# Shaping a nanobody against LGR4, edit by edit

Target (G protein-coupled receptor LGR4 from Uabimicrobium amorphum, possibly one domain of it): MYAKSLHNLQRLELADTNIGDKDLRHLANLPKLRTLILENTDITNGGLQHLVKLNNMESLSLKKTKVDNDALVYLRQFPRLEELHLKGTKITLETMYKIQEFAPRCKIKY

Starting binder (a nanobody, numbered sequentially along the chain): EVQLVESGGGTVQPGGSLRLSCEVSGTNFEIIFMGWDRQAPGKQRELVATIARNGFTIYADSVKGRFAISRDKDKNTVYLEMNNLKPEDTAVYYCDVYWRDTRTGKYDYSWGQGTQVTVSS

The predicted pose of the binder on its target:
């Protein structure tokens, strides 16, 4: 991984790959990341703990991942989040509304 | 349903320490995560510290390095050790819990009544 050369990276698309939670540890080194697409990967709630310091995150797709309601603890930590894709996850409507309360301007695609 | 009872608040001089505790009680519940929020006079409520089911801890930047969250799973109790307190830490501190009703399967977010922490300048 080319970590220092990617310090300024703002967009990362990893959809349909076999990445798992441990692979997300490397993303903590991408502080300027604004868009992260994790659709249809093996990511679970535990992987999201590696993302909570990415304070510039604006768009996050978790479509068809293994995240569930436990993810609320991490998803409420993104102050700049504007778009969140949750279709095909195990997140329930009740939890989606709680995410919305923490991020009232975020467009949640459920 | 759950009830949350906070304790340990009080008045302290700058640089002092306090330990807050919060016991969650009730029937038919499973704790998903626990944490602490605070609200200073005239300000919005803000997240202070959280402990996830797997033990991972998250802190607001303003308290990182000074506050420590921990839990006792056997007693359904969360603690907040607050060190090197500053006047800007003055607030009502609320215990919160995200929990699942084991009878119905529904999820809910609950807060306690709050405990006052005052750091006199």
């Amino acid at each position: 991984m080319y970590a220092k050369s990617l310090h300024n990276l703002q967009r990362l698309e990893l959809a349909d790959t076999n990445i798992g939670d441990k692979d997300l540890r490397h993303l903590a080194n991408l502080p300027k990341l604004r868009t992260l697409i994790l659709e249809n990967t093996d990511i679970t709630n535990g992987g999201l703990q590696h993302l909570v310091k990415l304070n510039n995150m604006e768009s996050l797709s978790l479509k068809k991942t293994k995240v569930d309601n436990d993810a609320l603890v991490y998803l409420r930590q993104f102050p700049r989040l504007e778009e969140l894709h949750l279709k095909g996850t195990k997140i329930t409507l009740e939890t989606m509304y709680k995410i919305q309360e923490f991020a009232p301007r975020c467009k949640i695609k459920y | 349903e759950v009830q949350l009872v906070e304790s340990g608040g009080g008045t302290v001089q700058p640089g002092g320490s306090l330990r807050l505790s919060c016991e969650v009680s009730g029937t038919n519940f499973e704790i998903i995560f626990m944490g602490w929020d605070r609200q200073a006079p005239g300000k919005q409520r803000e997240l202070v510290a959280t402990i996830a089911r797997n033990g991972f801890t998250i802190y607001a930047d303003s308290v990182k390095g000074r506050f420590a969250i921990s839990r006792d799973k056997d007693k359904n109790t969360v603690y907040l050790e607050m060190n090197n307190l500053k006047p800007e830490d003055t607030a009502v501190y609320y215990c919160d819990v995200y929990w699942r009703d084991t009878r119905t399967g529904k999820y809910d977010y609950s807060w306690g009544q709050g405990t006052q922490v005052t750091v006199s300048s």

Both the structures and the binding outcomes discussed here were computed with a structure prediction model; nothing was measured.

## The site

The starting nanobody was modelled against a mostly helical face of the target. That face mixes greasy residues (Leu72, Val73, Phe102) with charged ones (Asp70, Arg76, Lys98) and polar ones (Gln49, Asn69, Thr95). From the binder, CDR1 supplied Ile32 against Asp70 and Phe33 against Leu72, Val73 and Arg76. CDR2 supplied Arg53, in a salt bridge with the target's Asp70, Asn54, hydrogen-bonded to Gln49, and Phe56 and Ile58 around Tyr74. CDR3 supplied three tyrosines: Tyr98 near Leu72 and Thr95, Tyr107 near Asn69, and Tyr109 near Leu72, Lys98 and Phe102, with a hydrogen bond to Arg76.

## F33Y + D96Y

The mutant F33Y + D96Y was predicted to weaken binding strongly, so the parent sequence stayed as it was. Phe33 had rested on the target's Leu72, Val73 and Arg76, while Asp96 only grazed Arg76. The model found no reliable placement for the mutant, so its contacts cannot explain the loss. One possible factor is that D96Y removed a negative charge close to Arg76.

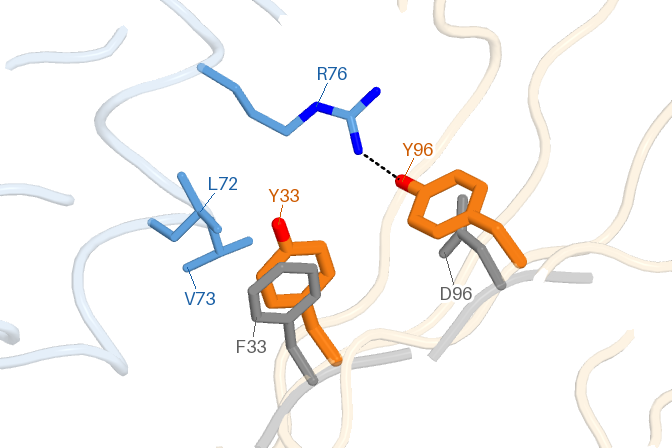
F33Y + D96Y, with the old side chains in gray, the new ones in orange and the target's Leu72, Val73 and Arg76 in blue. These views use one predicted model apiece and draw its polar contacts as dashes; the discussion ignores those that don't recur across predictions.

## I32A + F33Y

The mutant I32A + F33Y brought a predicted gain in affinity, and both edits entered the parent sequence. Ala32 kept only a slight touch on the target's Asp70, where Ile32 had sat more fully. Tyr33 stayed against Leu72 and Val73 and added a hydrogen bond to Arg76. Elsewhere, the binder's Asp37 formed a salt bridge with Arg76, and Thr50 lost its hydrogen bond there. The likely reason is that tyrosine keeps phenylalanine's ring and adds a hydroxyl, which suits a site both greasy and charged.

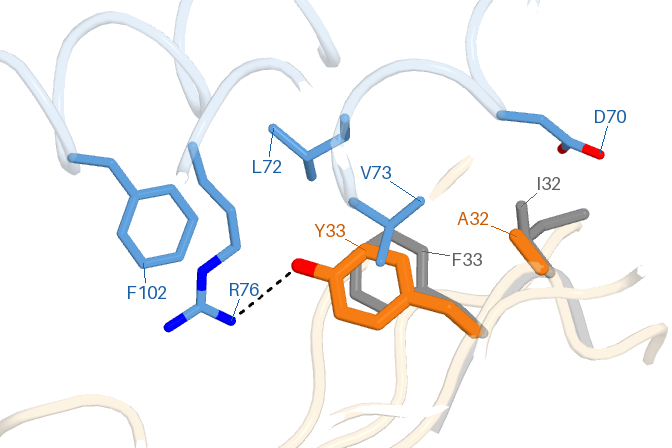
I32A + F33Y beside the target's Asp70, Leu72, Val73, Arg76 and Phe102.

## N54W + F56L + I58L

The mutant N54W + F56L + I58L was predicted to destabilize the complex severely, and none of its edits was kept. In the parent sequence, Asn54 hydrogen-bonded to the target's Gln49, Phe56 lay against the same residue, and Ile58 touched Tyr74 and Gln77. No dependable pose emerged for the mutant. Tryptophan is far bulkier than asparagine and lacks its amide, which may have cost the Gln49 contact, but the three edits cannot be separated.

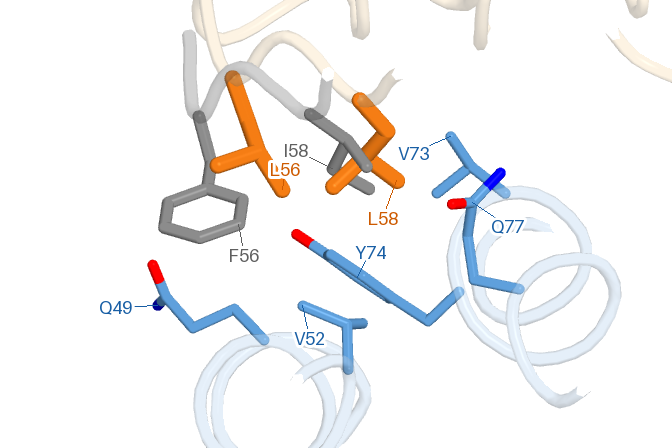
F56L and I58L near the target's Gln49, Val52, Val73, Tyr74 and Gln77.

## D96E + Y109R

The mutant D96E + Y109R was expected to reduce affinity by a wide margin, leaving the parent sequence unchanged. There, Asp96 held a salt bridge with the target's Arg76, and Tyr109 sat on Leu72, Lys98 and Phe102 while hydrogen-bonding to Arg76. The mutant's position on the target was unresolved. Arg109 would have brought a positive charge toward Arg76 and Lys98, so repulsion is a plausible cause.

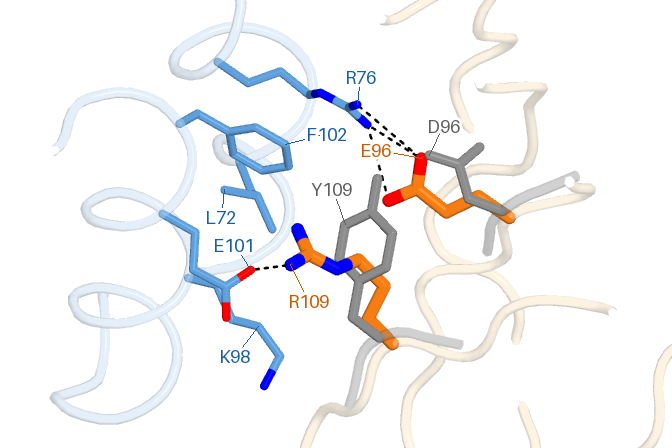
D96E + Y109R near the target's Leu72, Arg76, Lys98, Glu101 and Phe102.

## Y33V + I58V + Y109F

The mutant Y33V + I58V + Y109F was predicted to be strongly deleterious and was set aside. Tyr33 and Tyr109 had each combined greasy contact with a hydrogen bond to the target's Arg76, and Ile58 had touched Tyr74 and Gln77. The model could not place the mutant with any certainty. Valine and phenylalanine both lack the tyrosine hydroxyl, so losing two polar links to Arg76 may have contributed.

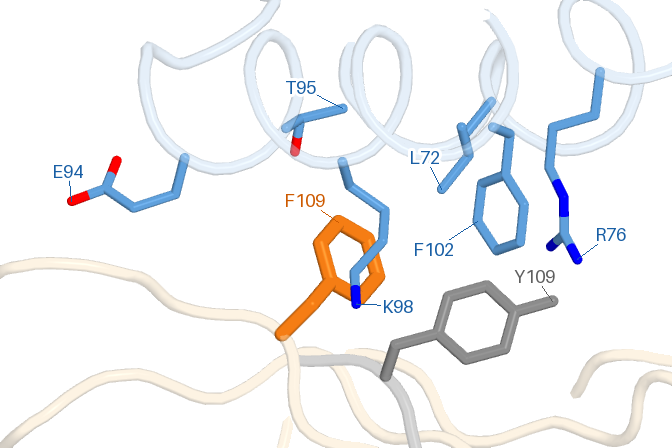
Y109F near the target's Leu72, Arg76, Glu94, Thr95, Lys98 and Phe102.

## E30D + A32V + Y33F + N54S

For the mutant E30D + A32V + Y33F + N54S, a large predicted loss followed, and the parent sequence carried on intact. Glu30 had no steady contact with the target, and Ala32 made only a light one with Asp70. Tyr33 and Asn54 did more, hydrogen-bonding to Arg76 and Gln49. With no trustworthy pose, the cause stays open, though Y33F removed a hydroxyl that had served one of those bonds.

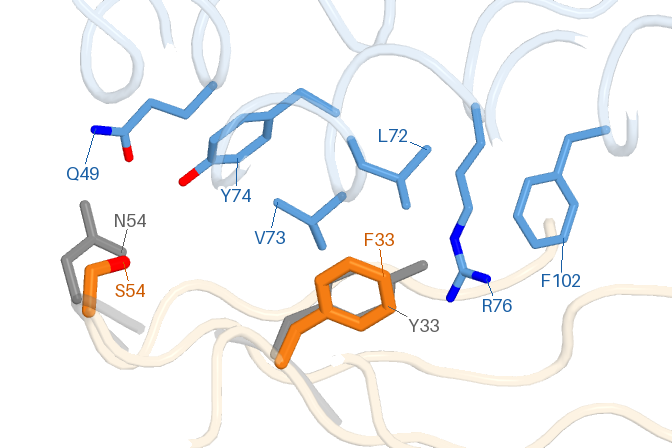
Y33F and N54S near the target's Gln49, Leu72, Val73, Tyr74, Arg76 and Phe102.

## Y33F + F56N + Y98M + G105S

The mutant Y33F + F56N + Y98M + G105S was predicted to weaken binding greatly, and no edit was retained. Tyr98 had covered the target's Leu72 and hydrogen-bonded to Thr95, Phe56 had rested on Gln49, and Gly105 had brushed Glu94. Again the binding position was uncertain. Three of the four edits removed an aromatic ring or its hydroxyl, a likely handicap at this site, although none was tested alone.

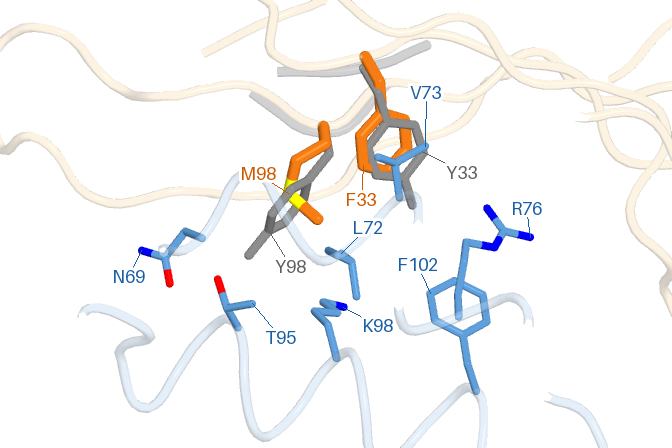
Y33F and Y98M, the variant laid onto the earlier design's pose, near the target's Asn69, Leu72, Val73, Arg76, Thr95, Lys98 and Phe102.

## A32T + N54D + K106R + Y109F

The mutant A32T + N54D + K106R + Y109F was expected to reduce affinity sharply, and the parent sequence stood. Here the model did offer contacts. Arg106 gained a salt bridge with the target's Glu94, Thr32 settled on Asp70, and the binder's Asp108 paired with Lys98. Against that, Asp54 lost the hydrogen bond to Gln49, Phe109 lost the one to Arg76, and Asp96 let go of Arg76. The lost polar links seem to have outweighed the new ones.

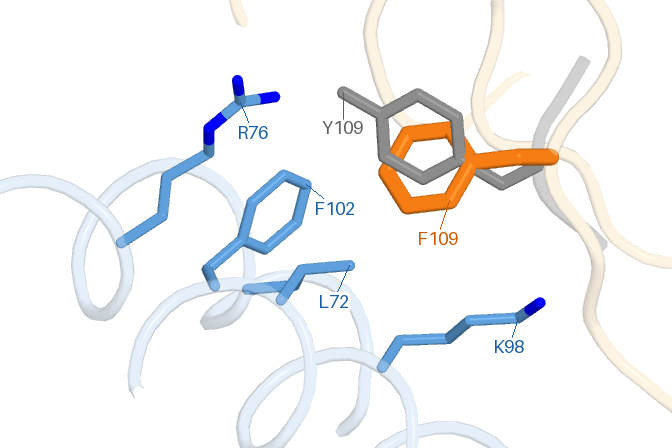
Y109F near the target's Leu72, Arg76, Lys98 and Phe102.

## E30D + A52V + Y98W

The mutant E30D + A52V + Y98W was predicted to strengthen binding, and all three edits joined the parent sequence. Asp30, like Glu30, had no steady contact. Val52 reached the target's Val73 as well as Tyr74, which Ala52 had already touched. Trp98 stayed on Leu72, added contact with Thr95 in place of Tyr98's hydrogen bond, and hydrogen-bonded to the backbone of Asn69. Larger side chains at 52 and 98 probably covered more of the greasy surface, but their shares cannot be divided.

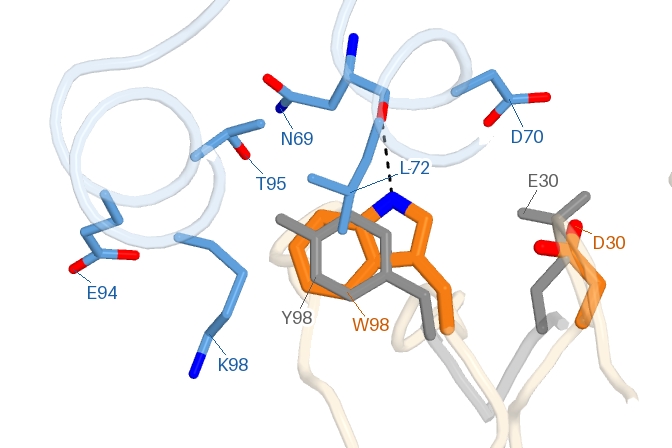
E30D + Y98W near the target's Asn69, Asp70, Leu72, Glu94, Thr95 and Lys98.

## A32I + Y33F + V52A + N54S

The mutant A32I + Y33F + V52A + N54S brought a heavy predicted loss, so the parent sequence was kept. Ala32 had lain on the target's Asp70, Tyr33 had bonded to Arg76, Val52 had touched Val73 and Tyr74, and Asn54 had held Gln49. No firm pose was found. V52A trimmed greasy contact and Y33F removed a hydroxyl, so both may have hurt.

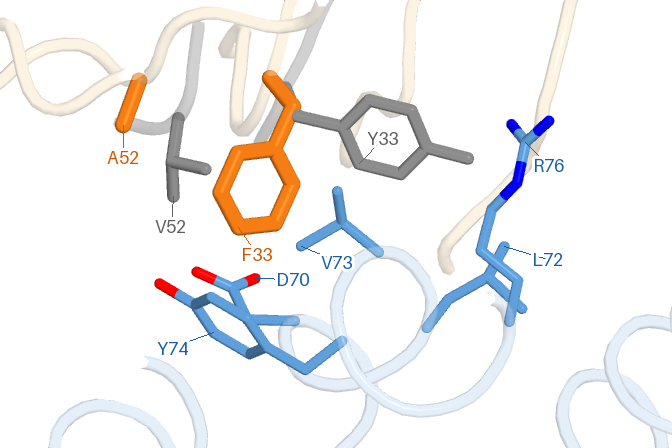
Y33F and V52A, the variant laid onto the earlier design's pose, near the target's Asp70, Leu72, Val73, Tyr74 and Arg76.

## T50S + D96Y + K106R + Y109D

The mutant T50S + D96Y + K106R + Y109D was predicted to stabilize the complex, and its four edits were carried forward. Ser50 kept the same faint contact with the target's Val73 as Thr50. Tyr96 gave up Asp96's salt bridge with Arg76 and lay on Phe102 instead. Arg106 gained a salt bridge with Glu94. Asp109 traded Tyr109's broad contacts for a salt bridge with Lys98. Two new pairings of opposite charge offer a sensible explanation, though no edit was isolated.

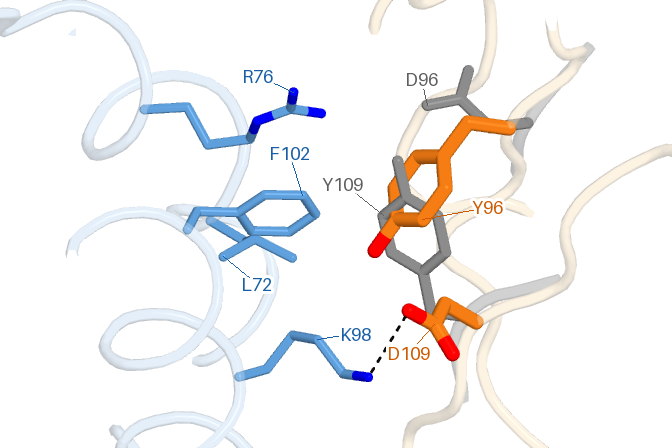
D96Y + Y109D near the target's Leu72, Arg76, Lys98 and Phe102.

## A32Y + Y33D + Y107H + D109V

The mutant A32Y + Y33D + Y107H + D109V was predicted to be severely deleterious and was not adopted. Tyr107 had touched the target's Asn69 and Asp70 and hydrogen-bonded to Asp70, while Asp109 had paired with Lys98. The mutant had no settled pose. Valine carries no charge, so D109V would have forfeited the Lys98 salt bridge, one likely part of the loss.

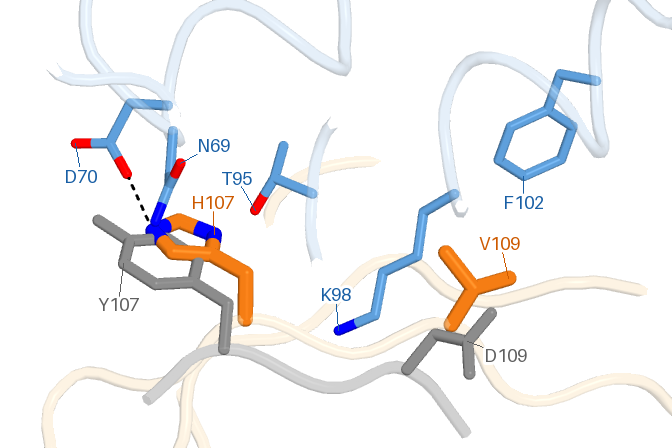
Y107H + D109V near the target's Asn69, Asp70, Thr95, Lys98 and Phe102.

## Y96Q + W98F

The mutant Y96Q + W98F was predicted to weaken binding, clearly but less drastically than many others, and the parent sequence remained. Gln96 left the target's Phe102 and merely brushed Arg76. Phe98 kept Leu72 and Lys98 but lost Thr95 and the hydrogen bond to Asn69's backbone. Phenylalanine has no polar group to replace tryptophan's, and glutamine has no ring, so both edits could have contributed.

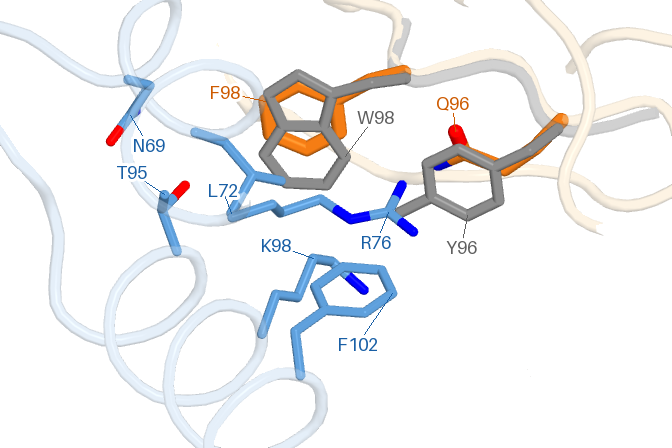
Y96Q + W98F near the target's Asn69, Leu72, Arg76, Thr95, Lys98 and Phe102.

## F56I + R106F + Y107F

A large predicted loss met the mutant F56I + R106F + Y107F, which left the parent sequence untouched. Phe106 still lay against the target's Glu94 but could not keep Arg106's salt bridge. Phe107 kept Asn69 and lost Asp70, and Ile56 lost Tyr74. Asn54's hydrogen bond to Gln49 vanished too. Swapping charged and polar groups for plain rings beside acidic residues probably did much of the damage.

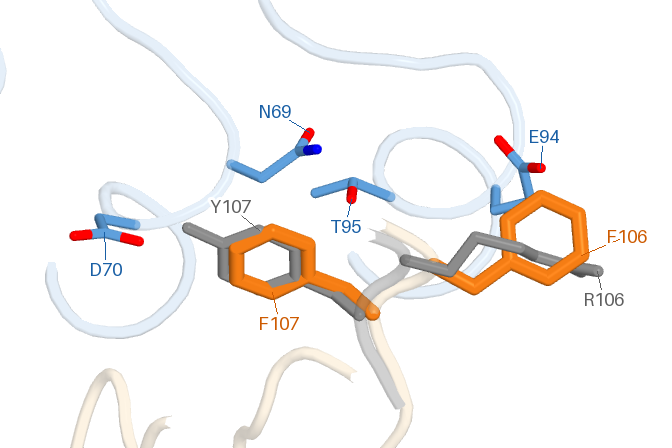
R106F + Y107F near the target's Asn69, Asp70, Glu94 and Thr95.

## R106Y + Y107K

The mutant R106Y + Y107K was expected to reduce affinity severely, and neither edit was kept. Tyr106 replaced the salt bridge to the target's Glu94 with a hydrogen bond. Lys107 made a new salt bridge with Asp70, yet the binder's Arg53 lost its own to that residue, and Ala32 moved off it. A plausible reading is that Lys107 competed with Arg53 for the same negative charge.

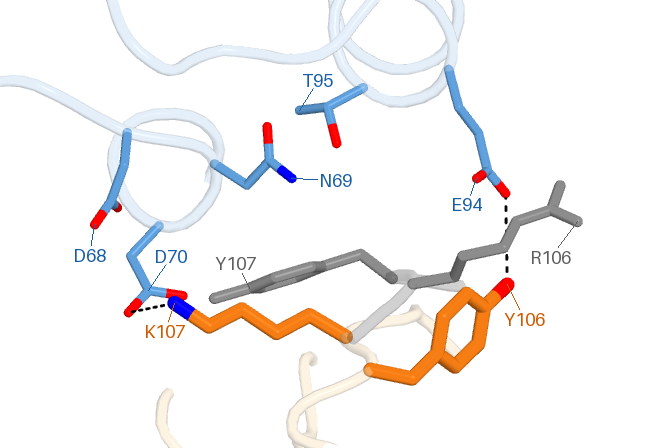
R106Y + Y107K near the target's Asp68, Asn69, Asp70, Glu94 and Thr95.

## Y33L + Y96D

The mutant Y33L + Y96D was predicted to destabilize the complex strongly, so the parent sequence held. Tyr33 had served the target's Leu72, Val73 and Arg76, and Tyr96 had covered Phe102. The mutant's pose was unclear. Both edits removed an aromatic ring, which may explain part of the loss; Asp96 had been present in earlier parent sequences, but alongside a different CDR3.

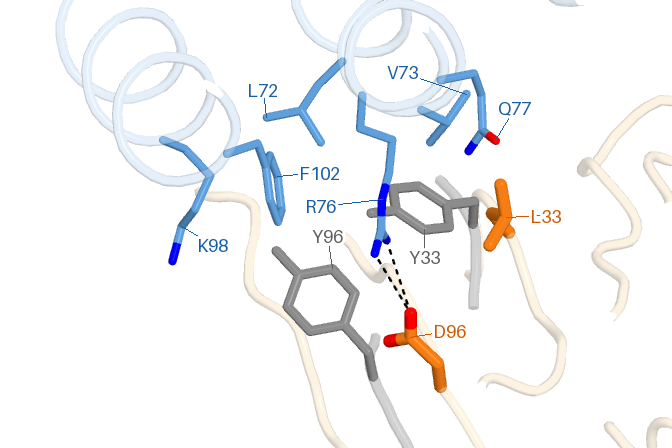
Y33L + Y96D near the target's Leu72, Val73, Arg76, Gln77, Lys98 and Phe102.

## V52W + R53L + I58L + Y96L

The mutant V52W + R53L + I58L + Y96L was predicted to be markedly deleterious and went no further. Val52 had touched the target's Tyr74, Arg53 had formed a salt bridge with Asp70, Ile58 had lain across Val73, Tyr74 and Gln77, and Tyr96 had met Phe102. No pose could be relied on. Leucine cannot pair with Asp70's charge, so R53L is one reasonable suspect among four.

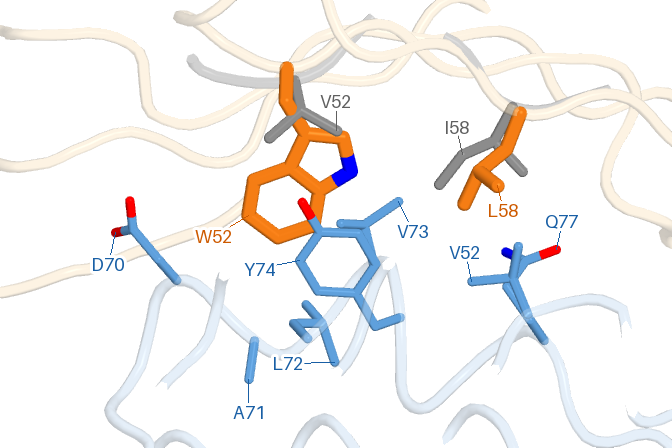
V52W and I58L, the variant laid onto the earlier design's pose, near the target's Val52, Asp70, Ala71, Leu72, Val73, Tyr74 and Gln77.

## A32N + R106N + Y107F

The mutant A32N + R106N + Y107F carried a large predicted loss, and the parent sequence was retained. Arg106 had paired with the target's Glu94, Tyr107 had bonded to Asp70, and Ala32 had rested on Asp70. The mutant could not be placed confidently. Asparagine is neutral, so R106N would have given up the charge pairing with Glu94.

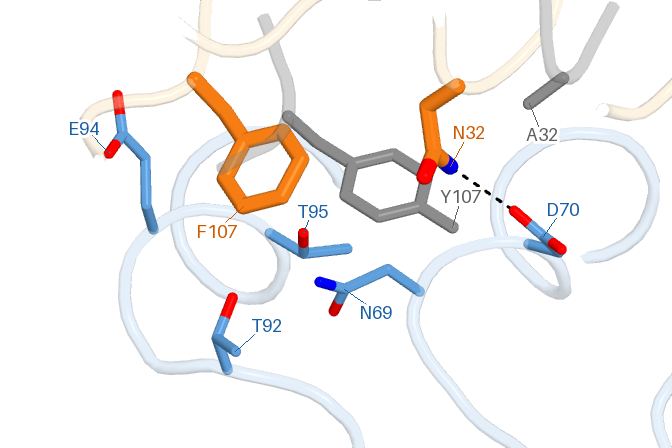
A32N + Y107F near the target's Asn69, Asp70, Thr92, Glu94 and Thr95.

## Y33F + W98F

The mutant Y33F + W98F was predicted to weaken binding, by a plain rather than drastic margin, and was not carried forward. Phe33 kept the target's Leu72 and Val73 but lost the hydrogen bond to Arg76. Phe98 kept Leu72 and Thr95 but lost Lys98 and the bond to Asn69's backbone. Arg106's salt bridge with Glu94 also disappeared. The greasy contacts largely survived, so the missing polar ones probably mattered.

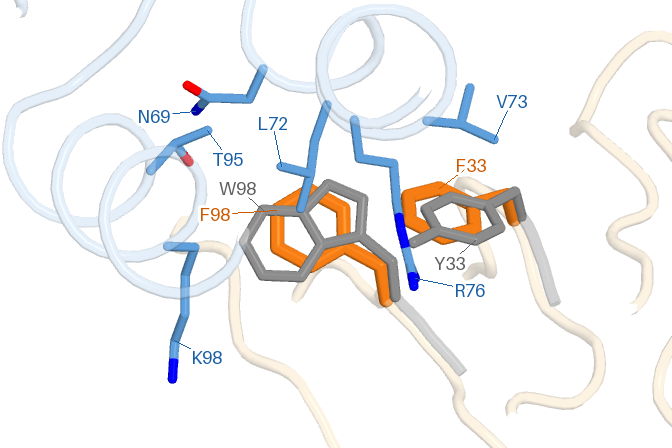
Y33F + W98F near the target's Asn69, Leu72, Val73, Arg76, Thr95 and Lys98.

## The best design

The best design overall was the parent sequence left by T50S + D96Y + K106R + Y109D, which also carried I32A + F33Y and E30D + A52V + Y98W. It was predicted to bind far better than the starting nanobody, with a confidently modelled interface.

Best design: EVQLVESGGGTVQPGGSLRLSCEVSGTNFDIAYMGWDRQAPGKQRELVASIVRNGFTIYADSVKGRFAISRDKDKNTVYLEMNNLKPEDTAVYYCYVWWRDTRTGRYDDSWGQGTQVTVSS

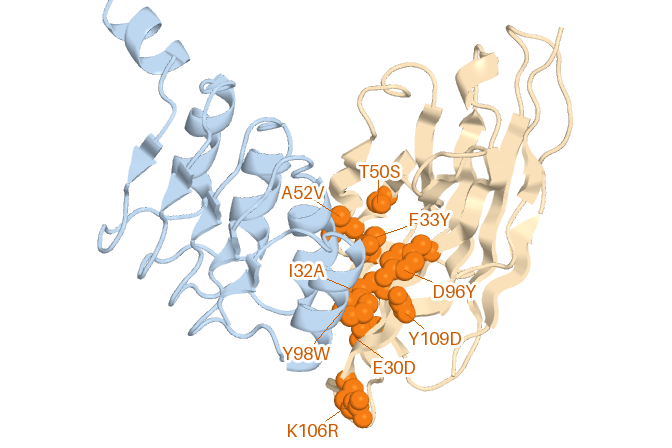
The whole final complex, with the target in pale blue, the binder in pale orange and the side chains that differ from the start as orange spheres.

## What this target wants from a binder

The predictions favor aromatic side chains that also carry a polar group. Tyr33 suited the target's Leu72, Val73 and Arg76, and Trp98 suited Leu72, Thr95 and Asn69. Tyr107 served Asn69 and Asp70. Every replacement of these three, once in place, fell in a losing mutant, though always alongside other edits.

They also favor matched charges: Arg53 toward Asp70, Arg106 toward Glu94 and Asp109 toward Lys98. Uncharged replacements at 106 appeared only in losing mutants, as did arginine, phenylalanine and valine at 109. Arg106 was no guarantee, since it also appeared in one losing mutant.

In CDR2, the predictions favor keeping Asn54 for Gln49, Phe56 for Gln49 and Tyr74, and Ile58 for Val73, Tyr74 and Gln77. Val52 looked better than alanine or tryptophan, and small Ala32 better than the larger residues tried there. Position 96 depended on context: aspartate worked in earlier parent sequences, and tyrosine against Phe102 in the last.

What to avoid, on this evidence, is positive charge near Arg76 and Lys98, greasy side chains facing Asp70 or Glu94 where a charged or polar partner had been, and the loss of tyrosine hydroxyls at 33 and 107. Because edits were tested together, these remain leanings that single-edit tests could sharpen.